A nanobody against the nickel-type superoxide dismutase maturation protease of Streptomyces

How does a binder hold on to a surface of loops and short helical stretches, where greasy side chains lie among charged groups and exposed backbone? Covering a leucine, proline or phenylalanine is generally worthwhile, but any polar neighbor stripped of water needs a new partner. That was the problem posed by this site on the Streptomyces nickel-type superoxide dismutase maturation protease.

The target sequence was: MVDQGREPTAMFGVAEVTGLSMVPTLLHRDQLLVHYGVEPRAGDVAVLRHPLQQDLLIVKRLVERRDGGWWVLGDNQDAEVTDSRAFGVVPCELVLGRVRARYRPIVAGRQRSIGVVLSWLVSAVRPVLSDRSVSRRLRAR

The starting nanobody was: QLQLVESGGGLVQAGGSMRLSCAASRNVENYVMGWHRQAPGKQRELVAKILRIAYLYADSVKGRFTISRDNTKNTVYLQMNSLKVEDTAVYYCAAKDLTGRQTYWGQGTQVTVSS

Here is the predicted structure of the unmutated complex.
Amino acid sequence: MVDQGREPTAMFGVAEVTGLSMVPTLLHRDQLLVHYGVEPRAGDVAVLRHPLQQDLLIVKRLVERRDGGWWVLGDNQDAEVTDSRAFGVVPCELVLGRVRARYRPIVAGRQRSIGVVLSWLVSAVRPVLSDRSVSRRLRAR
Amino acid sequence: QLQLVESGGGLVQAGGSMRLSCAASRNVENYVMGWHRQAPGKQRELVAKILRIAYLYADSVKGRFTISRDNTKNTVYLQMNSLKVEDTAVYYCAAKDLTGRQTYWGQGTQVTVSS
Repeated sequence: MVDQGREPTAMFGVAEVTGLSMVPTLLHRDQLLVHYGVEPRAGDVAVLRHPLQQDLLIVKRLVERRDGGWWVLGDNQDAEVTDSRAFGVVPCELVLGRVRARYRPIVAGRQRSIGVVLSWLVSAVRPVLSDRSVSRRLRAR
Repeated sequence: QLQLVESGGGLVQAGGSMRLSCAASRNVENYVMGWHRQAPGKQRELVAKILRIAYLYADSVKGRFTISRDNTKNTVYLQMNSLKVEDTAVYYCAAKDLTGRQTYWGQGTQVTVSS
């Protein structure tokens, strides 16, 4: 028996942004509240497994549905190409969760537990909204 | 059925270069294509893989090996530079669909690096 610990209490999680691909929507070191196991929609910001290295988690915007999966792009028009333009359509199985909120602390801090995450949502938290108008700007690049 | 045929292996002196080719029997644009190697007495290990234009290398070959592809020929290449004796192995081409449910392997090609 190797599989345990994927029960409903892990439906929310915290992740930290590394890199600049989602600027200005998400900045390097933003703390994310991720809602796992939900049906994603176009315009959502999602956590997914990188198709080429599936132990690596990445954050991209779901731009449109294609061929049983998602075309995903980073919001940063100036960033290196690290999205579907490089690796193509992402199967639905690799899309893990929707980003619901980000926390951007004034002081460099990190959220570590679910209880602490819920506590800081009152302070400097902003929702990360689904935004299909962004997809038009992303498709132009 | 997807078939993979490797070519380009052989004997090369340390510090030398060699290019391996892997020809696929049909379009592999949507497959994760890769090179693995197995030295005598060791487990098969990933060398490099490519999906469309995205690629990934094992740490031991970064900066020396380059994976590339030619979609018009359904062919994937591994350019190996600055070869070392420890690169001696049988090199296998592999193809996986995006979910990894099915893996196709070639027969392998021997690369021997002499000092």

Every structure here, and every effect on binding, was predicted by computation rather than measured. Residues are numbered sequentially along each chain, without an antibody numbering scheme.

In the starting model, the binder's V32 in CDR1 and K49 in CDR2 met target L52. Further along CDR2, L51, R52, I53 and A54 covered target P51, A86 and F87, while L56 lay against target Q53. From CDR3, L98 and T99 reached target P91. Each design was made from the best one so far, which we will call the baseline, and compared with it.

We begin with I53R in CDR2, for which predicted binding was stronger. The isoleucine had rested on target A86 and shared a backbone hydrogen bond with it. Arginine kept that bond, gave up the packing and added a hydrogen bond to the backbone of target R85. Exposed backbone offers partners to a long polar side chain, which may explain the gain. This design became the baseline.

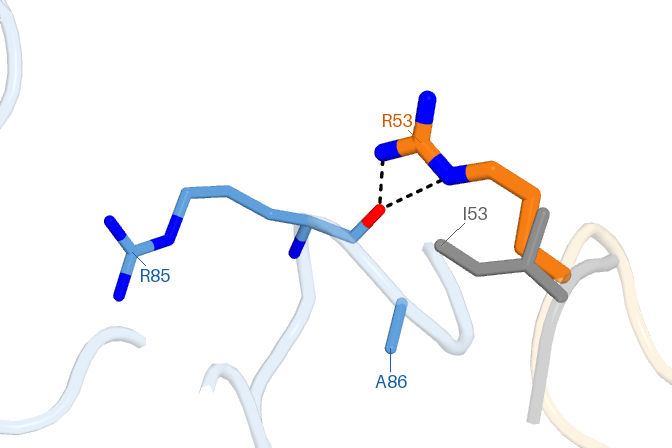
I53R beside target R85 and A86, with the old side chain in gray, the new one in orange and target residues in blue. Here and below, any dashes link polar atoms that lie close in one sampled model; the discussion ignores those that don't recur across predictions.

D97K/T99V, in CDR3, was favored by the calculation. T99 had only grazed target E93, whereas valine settled against target P91, E93 and L94, a plausible fit for a small nonpolar group. Position 97 made no lasting contact as either residue, although its charge reversal could have contributed. Elsewhere, binder R53 gained packing on target A86, while binder L51 and R52 lost it on target L52 and G88, respectively. Both changes were carried forward.

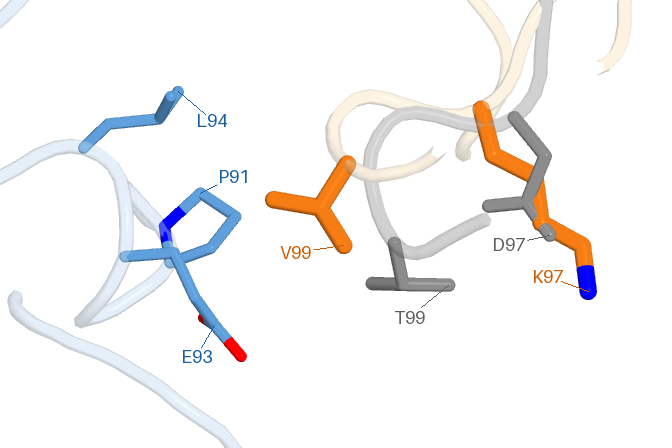
D97K/T99V with target P91, E93 and L94, the old binder laid onto the new pose.

With L51I/A54I in CDR2, predicted binding was much weaker. L51 had lain against target P51 and F87, and A54 against target A86 and F87, with a backbone hydrogen bond to A86. The variant could not be placed reliably. Branching close to the backbone may have crowded this close approach, though either change could have been responsible.

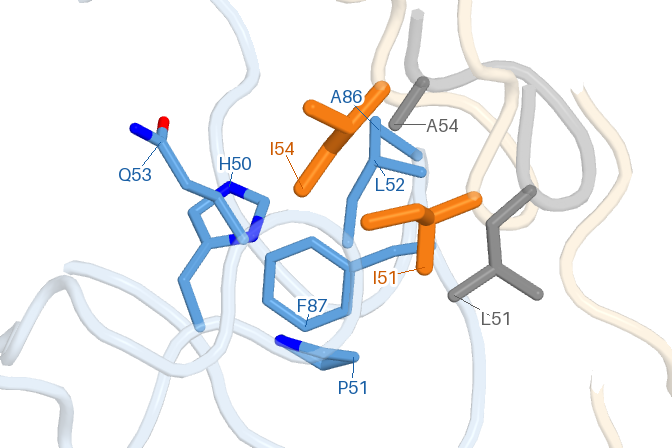
L51I/A54I laid onto the earlier pose, near target P51, L52, A86 and F87.

V32I/Y55T, spanning CDR1 and CDR2, ranked higher. Isoleucine leaned on target L52 as valine had, and position 55 only brushed that residue before and after. Binder L51 also regained its contact with target L52. A snugger nonpolar enclosure of that leucine is a reasonable inference, but the credit belongs to the pair, and both changes entered the baseline.

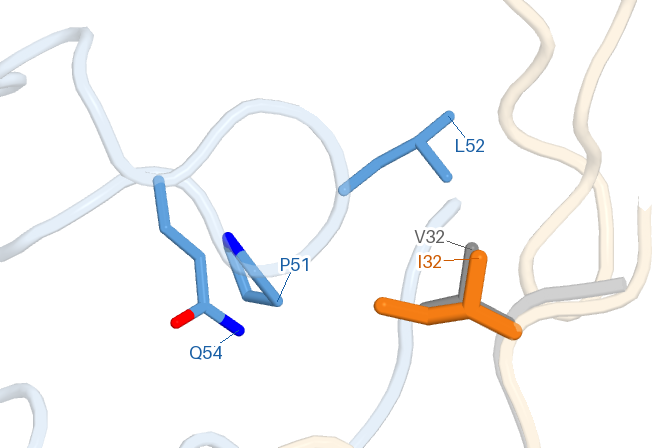
V32I beside target P51, L52 and Q54.

I32Y/L51I was predicted to be strongly deleterious. In the baseline, both binder residues touched target L52, and L51 also reached target P51 and F87. No trustworthy pose emerged for the variant. Tyrosine may have been too large, although L51I had now appeared in two heavy losses, so the leucine's shape could have mattered as well.

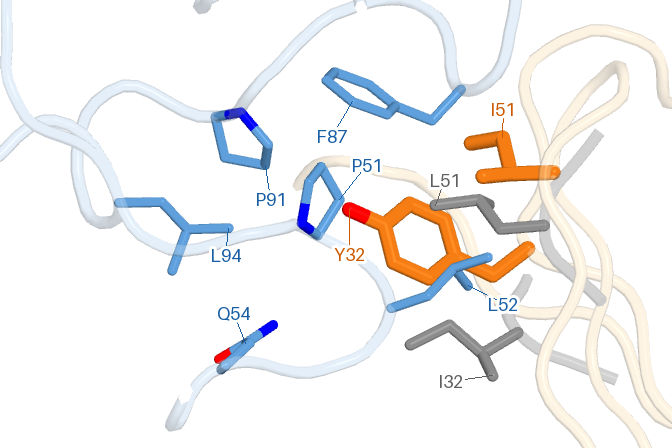
I32Y/L51I among target residues including P51, L52 and F87.

The CDR2 pair K49V/A54F ranked far lower. K49 had lain along target L52 and hydrogen-bonded to its backbone, while A54 sat close to target A86 and F87. The new arrangement was too uncertain to read. Chemically, a valine side chain cannot donate a hydrogen bond, and phenylalanine needs much more room than alanine, so either could have hurt.

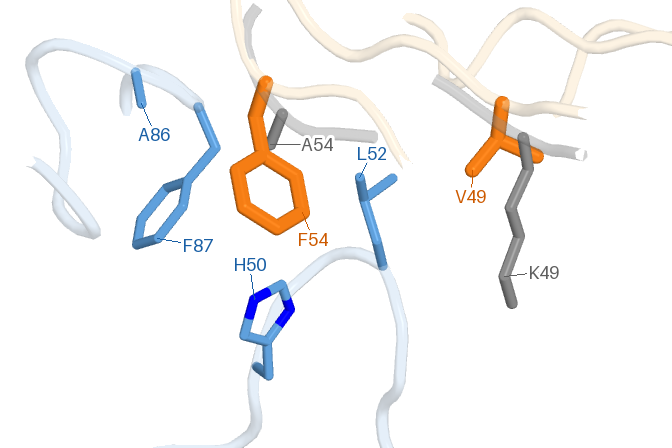
K49V/A54F with target H50, L52, A86 and F87.

For R52H/V99Y, in CDR2 and CDR3, predicted binding was reduced. Histidine kept the arginine's contact with target F87 and added target G88. Tyrosine, however, held only target E93, letting go of P91 and L94, and binder L98 came away from target P51. The thinner nonpolar contact along CDR3 may account for the decline, though losing the arginine could also have counted.

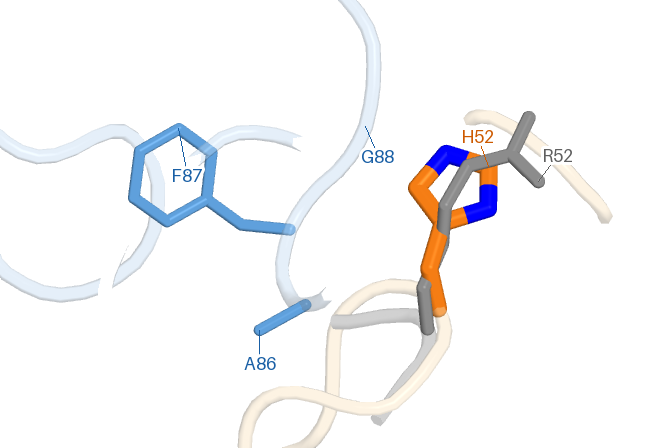
R52H beside target A86, F87 and G88.

K49Y/L51Y put two tyrosines into CDR2 and was heavily disfavored by the calculation. Y49 lost the hydrogen bond to the backbone of target L52 and scarcely reached that residue. Y51 still met target L52 and F87 but no longer P51. The larger rings apparently fitted this patch less well than the aliphatic chains they replaced.

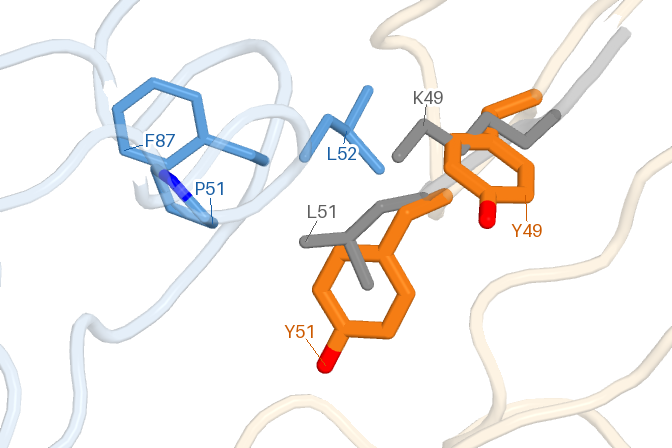
K49Y/L51Y with target P51, L52 and F87.

The single CDR2 change R52L made predicted binding much weaker. Arginine had rested against target F87, and with leucine the binder had no dependable placement. Leucine would ordinarily suit a phenylalanine neighbor, so that contact does not explain the result. The arginine's length or charge may have mattered.

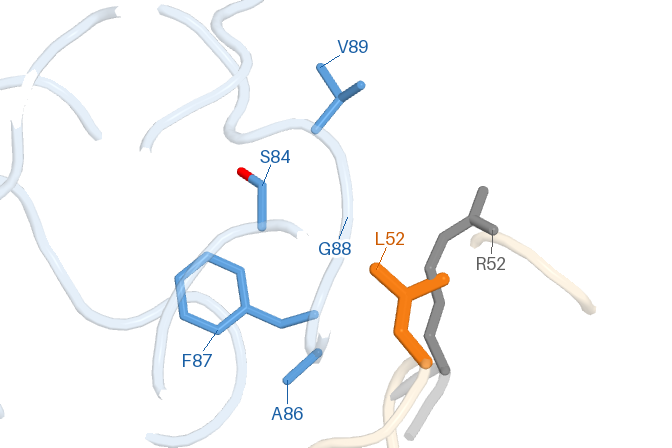
R52L laid onto the earlier pose, near target A86, F87 and G88.

L98V/V99T, in CDR3, was predicted to be neutral, and the baseline stayed. V98 preserved the leucine's packing on target P51 and P91 and its backbone hydrogen bond to target Q54. T99 met target P91, E93 and L94 just as valine had, which cautions us against crediting valine alone for the earlier gain from D97K/T99V.

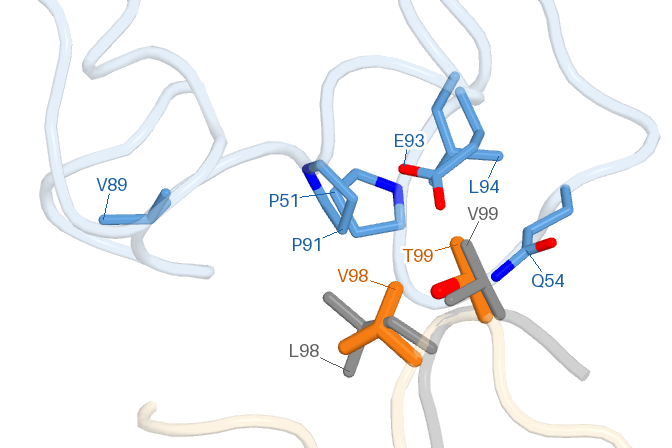
L98V/V99T with target residues including P51, Q54, P91, E93 and L94.

After K96R, also in CDR3, predicted binding was essentially unchanged. Lysine had no persistent partner, and arginine merely skimmed target Q54. This was consistent with a charge-preserving swap at the rim of the interface, and the change was not kept.

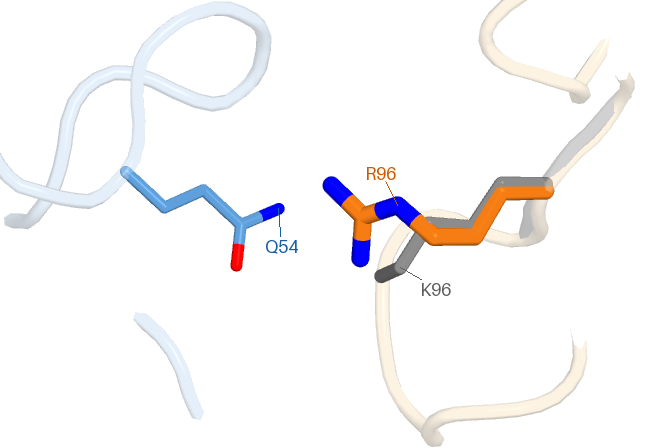
K96R beside target Q54.

R52T/L56H, in CDR2, ranked lower. Threonine retained target F87, hydrogen-bonded to its backbone and also touched target A86. Histidine stayed against target Q53 and added a hydrogen bond there. These gains do not explain a loss. Binder L98 did slip off target P51, and perhaps the new bonds failed to repay the cost of removing water or losing the arginine.

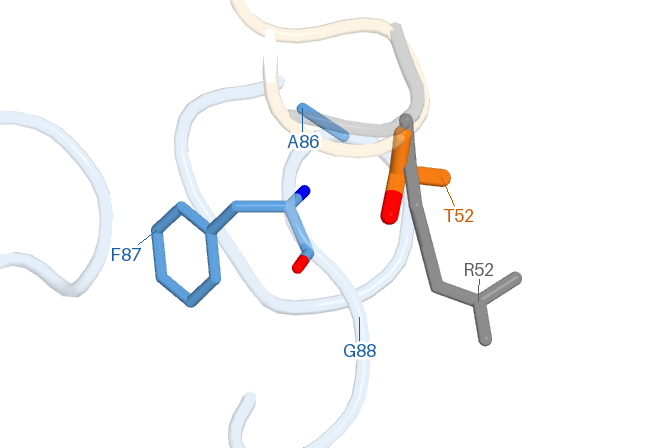
R52T beside target A86, F87 and G88.

With L98M/V99D in CDR3, predicted binding was sharply reduced. Methionine reproduced the leucine's contacts. Aspartate stayed on target P91 but lost the packing against target E93 and L94, and it brought a negative charge close to E93. Repulsion is the likeliest reading, although the aspartate was not tried alone.

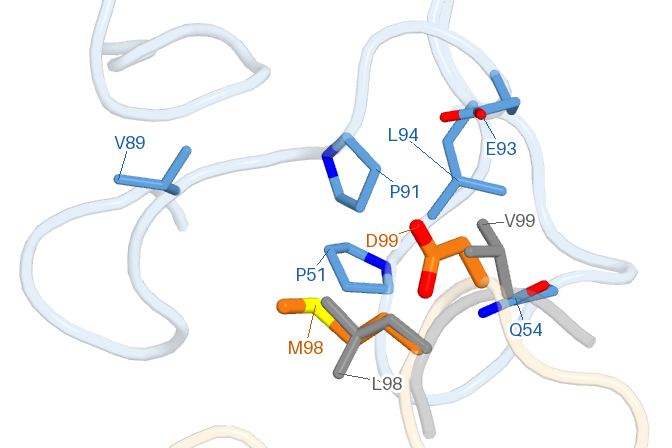
L98M/V99D with target residues including P51, P91, E93 and L94.

E29D/V99L, in CDR1 and CDR3, ranked about level with the baseline and was not adopted. Neither acid at position 29 engaged the target steadily. Leucine covered target P91, E93 and L94 as valine had, while binder L56 lost its contact with target Q53. Position 99 seemed to have room for a slightly longer aliphatic chain.

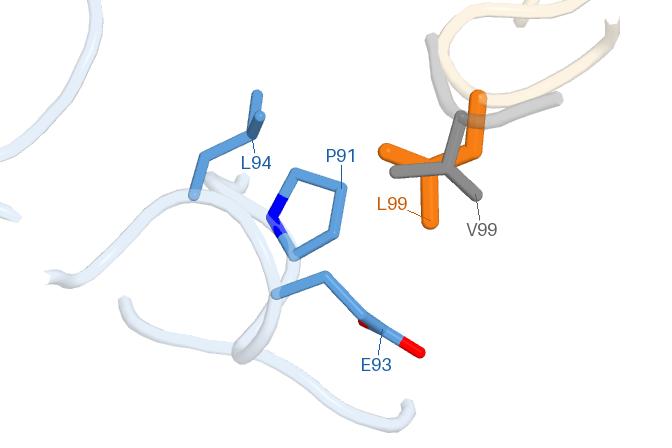
V99L beside target P91, E93 and L94.

I32F/L98F, in the same two loops, was strongly disfavored by the calculation. I32 had touched target L52, and L98 had bridged target P51 and P91. The variant gave no convincing complex. One or both rings may have overfilled these spaces, in keeping with the earlier design carrying tyrosine at position 32.

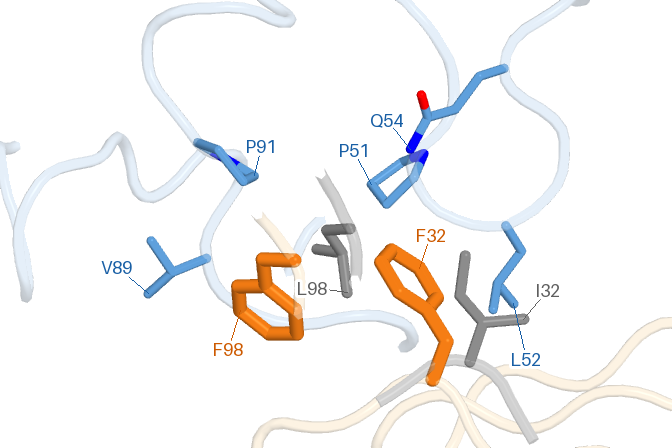
I32F/L98F among target P51, L52, Q54, V89 and P91.

The CDR2 changes L51K/R53S were predicted to be highly deleterious. L51 had nestled among target P51, L52 and F87. R53 had held target A86 through packing and a backbone hydrogen bond, its earlier bond to target R85 no longer evident. The variant's pose was unresolved, but burying a lysine among nonpolar residues would probably be costly, and serine offers little surface for packing.

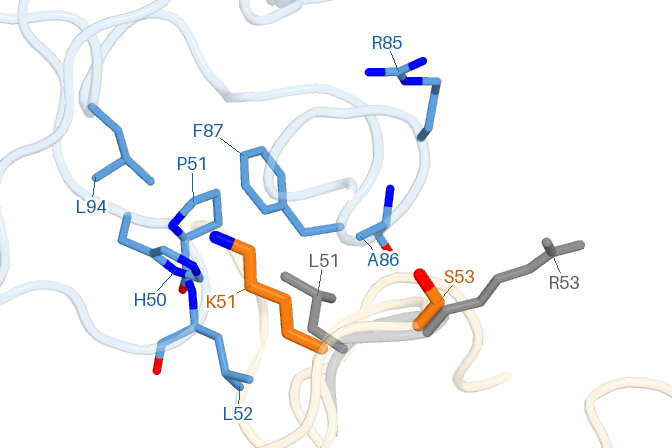
L51K/R53S laid onto the earlier pose, near target P51, L52, R85, A86 and F87.

For I32E/K49I, in CDR1 and CDR2, predicted binding was far weaker. Both original residues had pressed on target L52, with K49 also bonding to its backbone. Without a credible new pose, we can only infer that an acid beside that leucine, the loss of the lysine's hydrogen bond, or both were unfavorable.

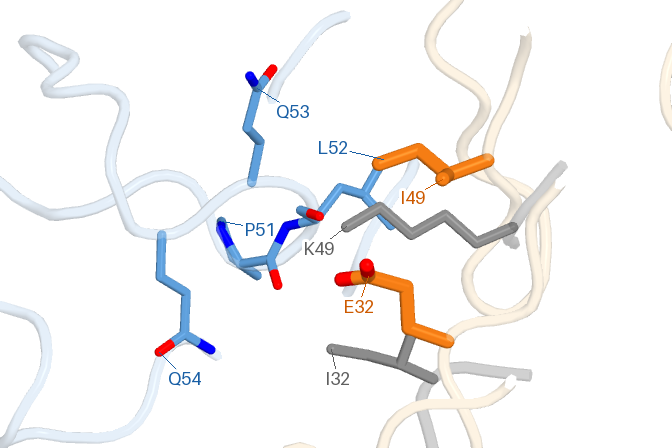
I32E/K49I with target P51, L52, Q53 and Q54.

The best design overall therefore carried V32I/I53R/Y55T/D97K/T99V. It ranked far higher than the start, and its interface was predicted with moderate confidence.

Its sequence was: QLQLVESGGGLVQAGGSMRLSCAASRNVENYIMGWHRQAPGKQRELVAKILRRATLYADSVKGRFTISRDNTKNTVYLQMNSLKVEDTAVYYCAAKKLVGRQTYWGQGTQVTVSS

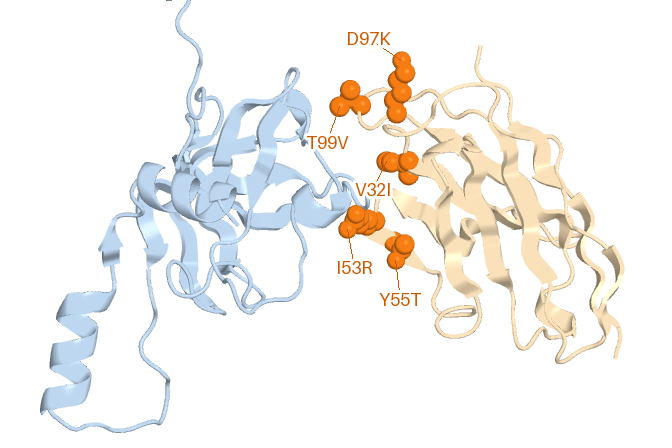
The whole final complex, with the target in pale blue, the binder in pale orange and the side chains that differ from the start as orange spheres.

So what did this target want from a binder? The predictions favored aliphatic side chains around target P51, L52 and F87, namely binder I32 and L51, with K49 bonding to the backbone of target L52. They favored arginine at binder positions 52 and 53 and a small alanine at 54, where the backbone of residues 53 and 54 paired with that of target A86. Binder L56 covered target Q53. In CDR3, modest uncharged residues suited the surface around target P91: leucine or valine at 98, and valine, leucine or threonine at 99.

The calculation disfavored designs with aromatic rings at binder positions 32, 49, 51, 54, 98 or 99, a charge at 32 or 51, isoleucine at 51 or 54, an acid at 99 beside target E93, or any tested replacement of K49 or R52. Apart from R52L, those warnings came from paired changes, so they are less certain for any one residue than for the combinations tried.